Researcher: The target is the malonate decarboxylase acyl carrier protein of Stenotrophomonas maltophilia: METLDYRFEGHTAVQFPRGAVLVGVLASGNLEILLEPAALDGAMTVRIITAAKGFGSVWQAVISDFAQRHPLRDVRISINDAGATPAVVSLRLDQAVETLLAGEPR

The starting binder, an 84-residue minibinder, is: SLSREQIEFLEEAYENGLKALKRDEKLINKIASIVEAAGDSVVKGIRAVREEFKGYSLEVIEGAYDVFEALFVMMMAIKEALSQ

In silico complex, binder last:
């Protein structure tokens, strides 16, 4: 098990009308992604707990690219991964952000 | 140099991806071409897969990403070994 932590400047303010966004598990990989509002002084943080060791450089590239495309402010992202590839996690992060930005008002 | 655990993880991802693609050789060849064009940039490859597979089902897109990453990481390990 490996834990990775990232912090980025945020620029895009987002609303969490339901408090958090949870992306659940799919077929071959157990993956949970939680996006939640947090008092981070405008930053975005990503914590990854993953069962697969040794892919840190791939994670760095994927998460940095995500942050460039979606620099959310005051959002904490928690990723619990039991078998997904970093590339699939990138897809799921984009889907979670798309859900958030599509905006389901109250 | 990949560990045995890393190789086993990538092999499982590759097989799961092939299953999701129903072993469609045209799709697999597109992904292989994307791996080649990406050089040493995983992000360039991911962006290309995203664009190429736009409009496919989520299962197919996830499978394409799994195949892409397995091939990309294996290719990078081979390139590293050959540069010695």
């Amino acid at each position: 098990m490996e834990t990775l932590d990232y912090r980025f400047e945020g620029h895009t303010a987002v609303q969490f009308p339901r408090g958090a966004v949870l992306v659940g598990v799919l077929a071959s990989g157990n993956l949970e992604i939680l996006l939640e509002p947090a008092a981070l002084d405008g930053a975005m943080t990503v914590r990854i707990i993953t069962a697969a060791k040794g892919f840190g450089s791939v994670w760095q590239a994927v998460i940095s690219d995500f942050a460039q495309r979606h620099p959310l402010r005051d959002v904490r992202i928690s990723i619990n991964d039991a078998g997904a590839t970093p590339a699939v996690v990138s897809l799921r992060l984009d889907q979670a952000v798309e859900t958030l930005l599509a905006g389901e008002p109250r | 140099s990949l560990s045995r655990e890393q190789i086993e993880f990538l092999e499982e991802a590759y097989e799961n991806g092939l299953k999701a693609l129903k072993r469609d050789e045209k799709l697999i060849n597109k992904i292989a071409s994307i791996v080649e064009a990406a050089g040493d940039s995983v992000v360039k490859g991911i962006r290309a897969v995203r664009e190429e597979f736009k409009g496919y089902s989520l299962e197919v897109i996830e499978g394409a990403y799994d195949v892409f990453e397995a091939l990309f990481v294996m290719m990078m390990a081979i390139k590293e070994a050959l540069s010695q």

Where do they meet?

Modeller: Binder helix 1 lies against the target loop around F55, helix 3 meets target D65 and D94, and helix 4 covers the largely nonpolar target surface from T85 to L91. All structures and binding changes here come from a computational model, not from measurement. Each mutant is compared with the parent, the best design so far.

Researcher: Binder F9 touches target A52, F55, G83 and T85, and binder V43 touches A61 and D65. Do F9V and V43N reduce affinity?

Modeller: No, predicted affinity holds, and the parent stays. V9 loses G83 and T85, while N43 hydrogen-bonds to the target's A61 backbone, possibly compensating.

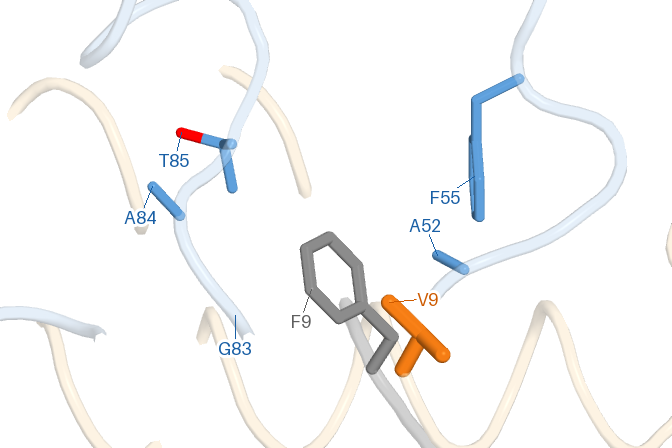
F9V, with the old side chain gray, the new one orange, and target residues including A52 and F55 blue. Only one of the repeated predictions is pictured each time, with dashes for its possible hydrogen bonds; the text follows the consensus of the predictions, so the two can differ.

Researcher: Binder D66 hydrogen-bonds to target T85. Does D66S raise, lower or preserve binding?

Modeller: It preserves predicted binding. Serine only grazes target T85 and V88, so that bond seems dispensable.

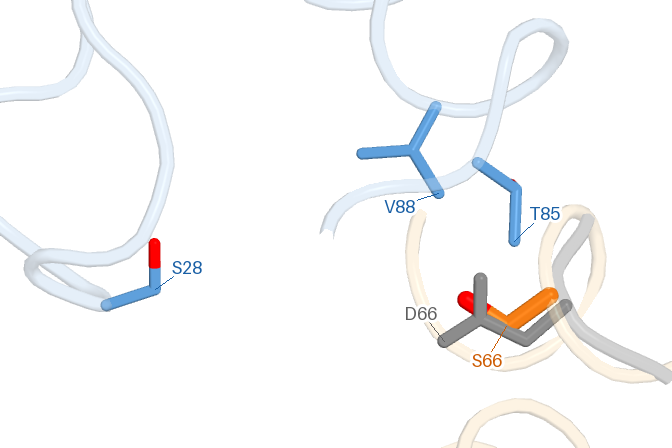
D66S beside target T85 and V88.

Researcher: Binder I61 rests on target L91. How does I61T, with D66K at the T85 contact, affect complex formation?

Modeller: It is predicted to be disfavoured. T61 still touches L91, and K66 trades the hydrogen bond for contact with target V88. Reduced hydrophobicity or the reversed charge could be responsible.

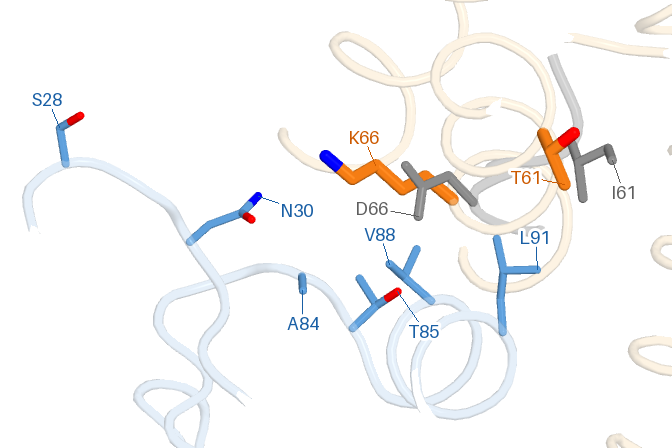
I61T and D66K with target T85, V88 and L91.

Researcher: Binder E69 lies against target T85, P86 and A87, hydrogen-bonding to the A87 backbone. Briefly, E69W plus V43L, at the A61 contact, and binding?

Modeller: Predicted binding is severely impaired. The mutant cannot be placed reliably on the target. Tryptophan may be too bulky, but neither replacement is isolated.

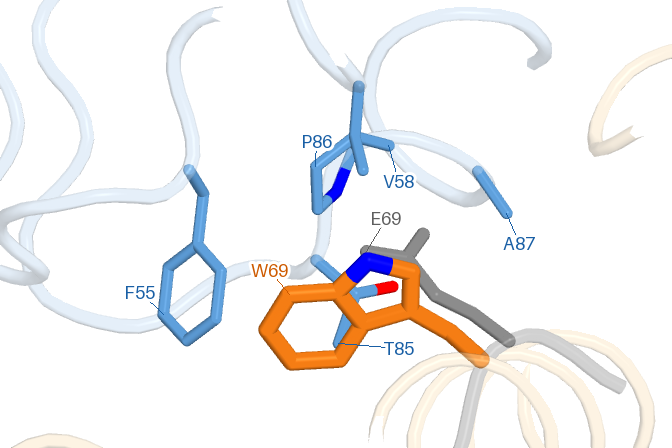
E69W with target F55, V58 and P86.

Researcher: Binder A13 only brushes target T85. Does A13Q, with F9H at the F55 loop, reduce affinity?

Modeller: No, modelled affinity is about level. H9 keeps target A52 and F55 but loses G83 and T85, while Q13 settles against T85, perhaps filling in.

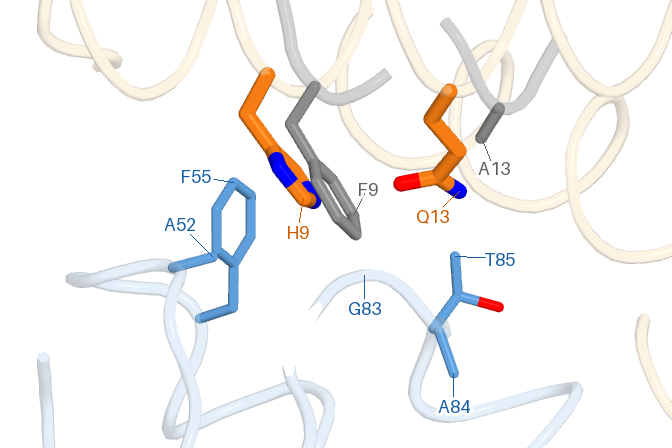
F9H and A13Q near target A52, F55 and T85.

Researcher: Binder V73 scarcely reaches target F55 and V58. Does V73M, with E69F at the A87 backbone bond, raise, lower or preserve binding?

Modeller: It raises predicted binding greatly, and this mutant becomes the parent. F69 gives up the bond but contacts target F55, V58, T85 and P86. M73 also meets F55 and V58, and binder V42 gains V58. Burying this hydrophobic patch probably explains the gain, though the credit belongs to the pair.

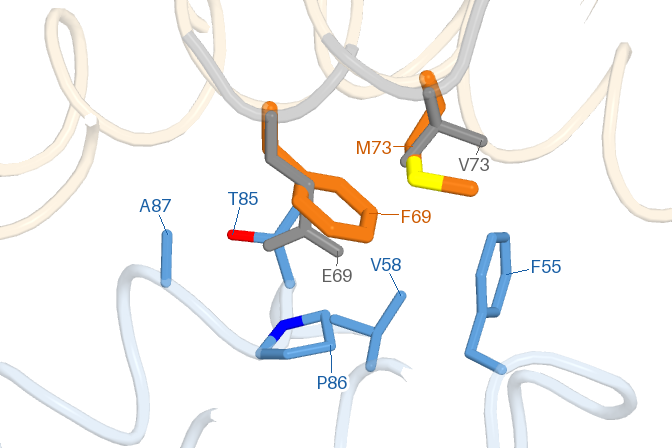
E69F and V73M with target F55, V58 and P86.

Researcher: What does V43T, against target A61 and D65, do to complex formation?

Modeller: It is predicted to be unaffected. Threonine keeps both contacts, presumably because it is shaped like valine.

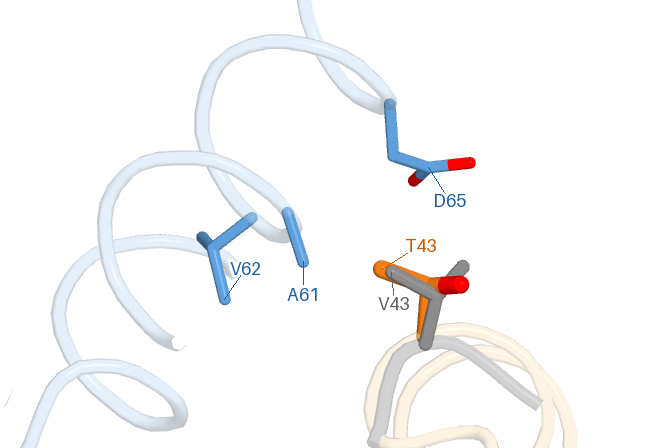
V43T beside target A61, V62 and D65.

Researcher: Binder F69 covers that patch, and D66 bonds to target T85. Briefly, D66Q with F69H?

Modeller: They sharply impair modelled binding. H69 keeps target T85 and P86 but loses F55 and V58, and Q66 loses the hydrogen bond. A smaller, more polar ring plausibly covers the patch poorly, although the two effects aren't separated.

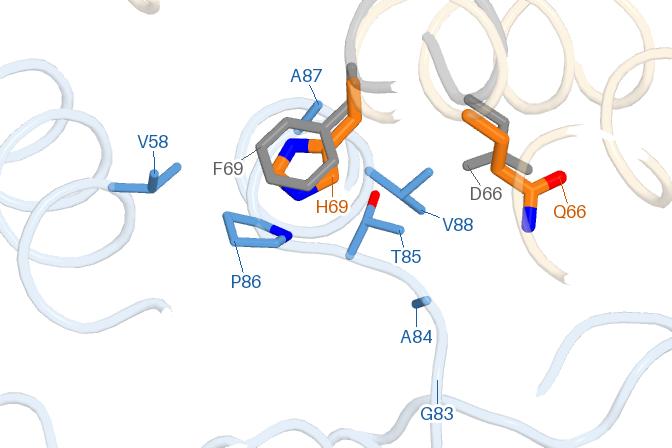
D66Q and F69H with target V58, T85, P86 and V88.

Researcher: Does I61F, where isoleucine leans on target L91, reduce affinity?

Modeller: Yes, predicted affinity falls. F61 still touches L91, so the contacts don't explain it; the ring may simply fit less well.

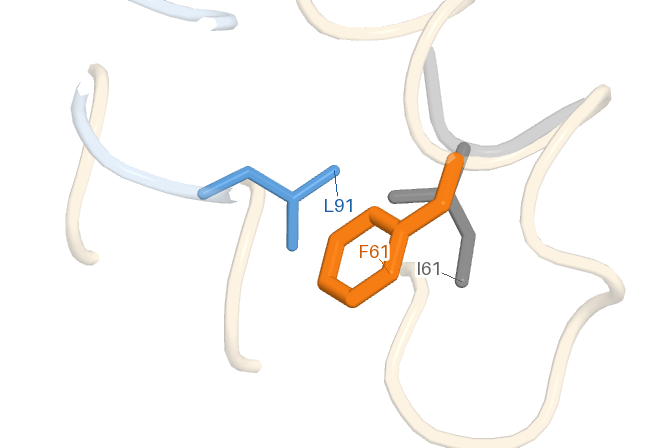
I61F beside target L91.

Researcher: Binder F9 spans target A52, F55, G83 and T85. Does F9W, with D66S at the T85 bond, raise, lower or preserve binding?

Modeller: It lowers computed binding. W9 adds target P86, but S66 loses its bond and binder F69 loses target F55. Since D66S was neutral in the earlier parent, tryptophan may be disturbing the neighbouring packing.

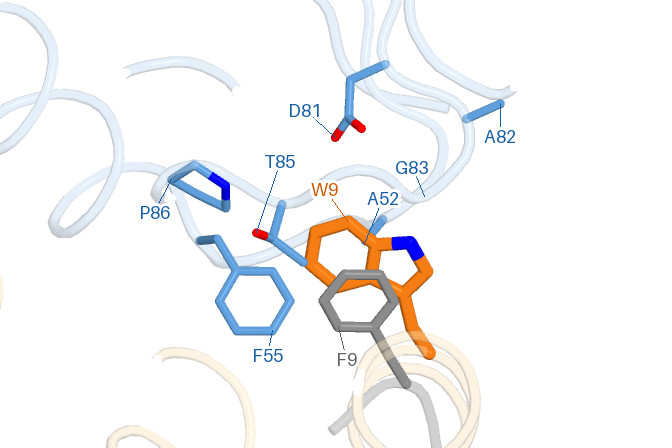
F9W with target A52, F55, T85 and P86.

Researcher: Binder R50 forms a salt bridge with target D94. How does R50K affect complex formation?

Modeller: It is predicted to be slightly favoured, and R50K is carried forward. Lysine keeps the bridge and sits near the target's positive R69. The contacts offer no clear reason for the small gain.

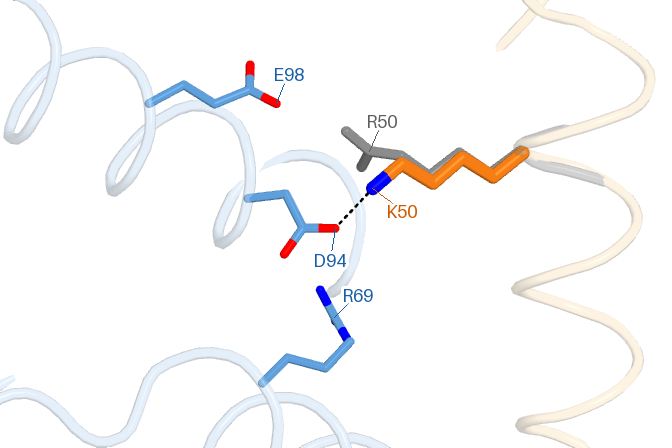
R50K with target R69, D94 and E98.

Researcher: Briefly, D66N, at the hydrogen bond to target T85, and binding?

Modeller: No real effect is predicted, so the parent stays. Asparagine keeps the bond, suggesting that the negative charge is unnecessary.

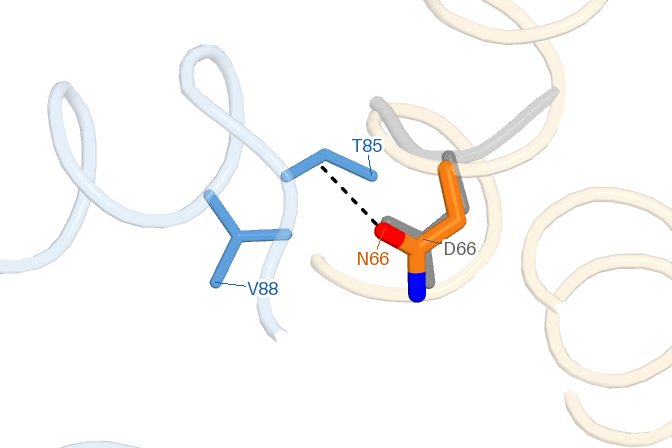
D66N beside target T85 and V88.

Researcher: Binder Y65 lies on target A87 and L91. Does Y65L, together with D66N, reduce affinity?

Modeller: No, predicted affinity rises, and both replacements enter the parent. L65 contacts target A87, V88 and L91, while N66 holds T85. Because D66N alone was neutral, leucine probably supplies the gain, fitting this aliphatic surface better than tyrosine.

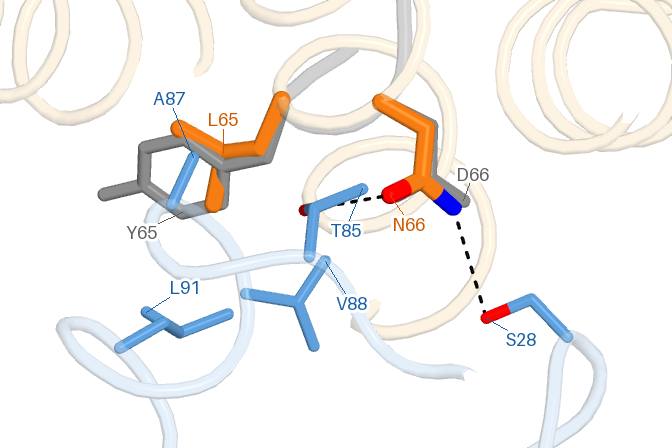
Y65L and D66N with target T85, A87, V88 and L91.

Researcher: Binder A13 skims target T85, and N66 bonds to it. Do A13N and N66T raise, lower or preserve binding?

Modeller: They preserve modelled binding. N13 makes fuller contact with T85 while T66 loses the bond; the changes may cancel or both be minor.

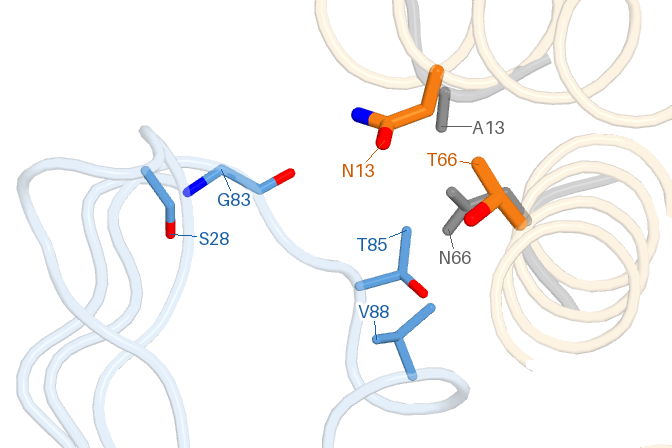
A13N and N66T near target G83, T85 and V88.

Researcher: Binder E62 touches target V88 and forms a salt bridge with R92. How does E62Y, with N66Q at the T85 bond, affect complex formation?

Modeller: It is predicted to be about unchanged. Y62 contacts target V25, L91 and R92, hydrogen-bonding to R92, and Q66 bonds to the target's G83 backbone. These may offset the lost interactions.

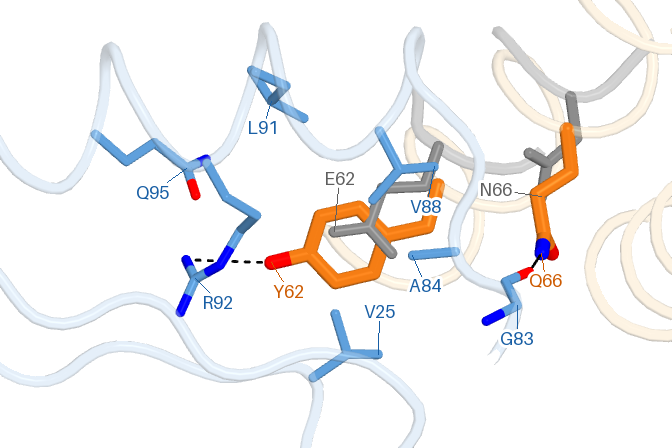
E62Y and N66Q with target V25, G83, L91 and R92.

Researcher: Binder Q6 touches target G54 and F55, bonding to the G54 backbone, and binder V42 touches V58. Briefly, Q6R with V42L?

Modeller: Little effect on predicted binding. Both keep those contacts, so these positions appear to tolerate larger side chains.

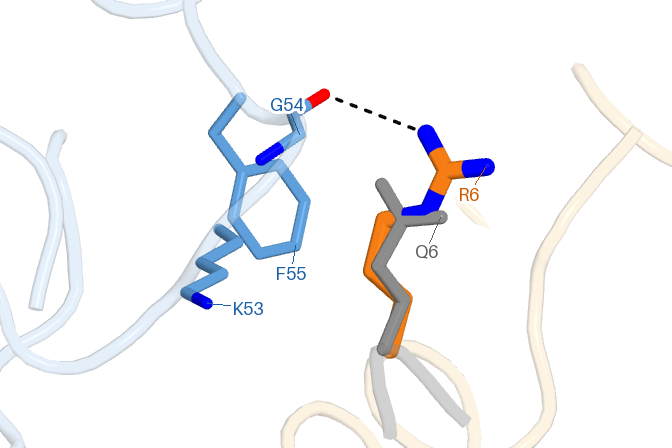
Q6R beside target K53, G54 and F55.

Researcher: Which design is best overall?

Modeller: The one carrying R50K, Y65L, D66N, E69F and V73M, which has a confidently modelled interface and is predicted to bind far better than the start: SLSREQIEFLEEAYENGLKALKRDEKLINKIASIVEAAGDSVVKGIRAVKEEFKGYSLEVIEGALNVFFALFMMMMAIKEALSQ

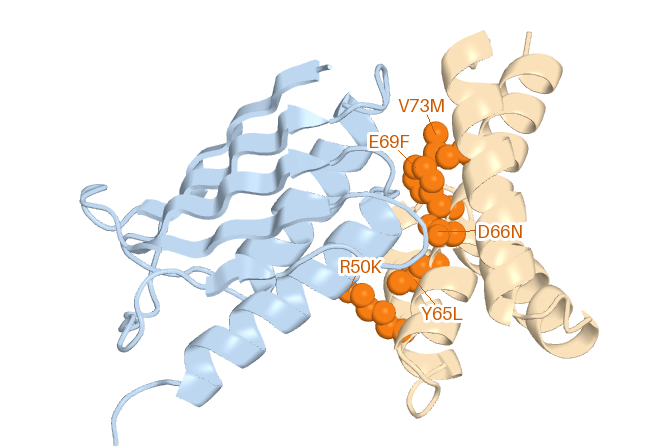
The final complex, with the target pale blue, the binder pale orange and side chains that differ from the start as orange spheres.

Researcher: What does this target want from a binder?

Modeller: The predictions favour hydrophobic cover in two places. Binder F69 and M73 together cover target F55 and V58, flanked by binder F9, L10 and V42. Aliphatic binder L65 and I61 suit the target's A87, V88 and L91 surface. Around these, binder R47, K50 and E62 pair with target D65, D94 and R92, though the last bridge appears replaceable. Binder positions 43 and 66 accept several small or polar residues.

The predictions disfavour phenylalanine at binder position 61. Tryptophan at 9 or 69, histidine at 69, and threonine at 61 with lysine at 66 also look best avoided, although that evidence comes from paired replacements.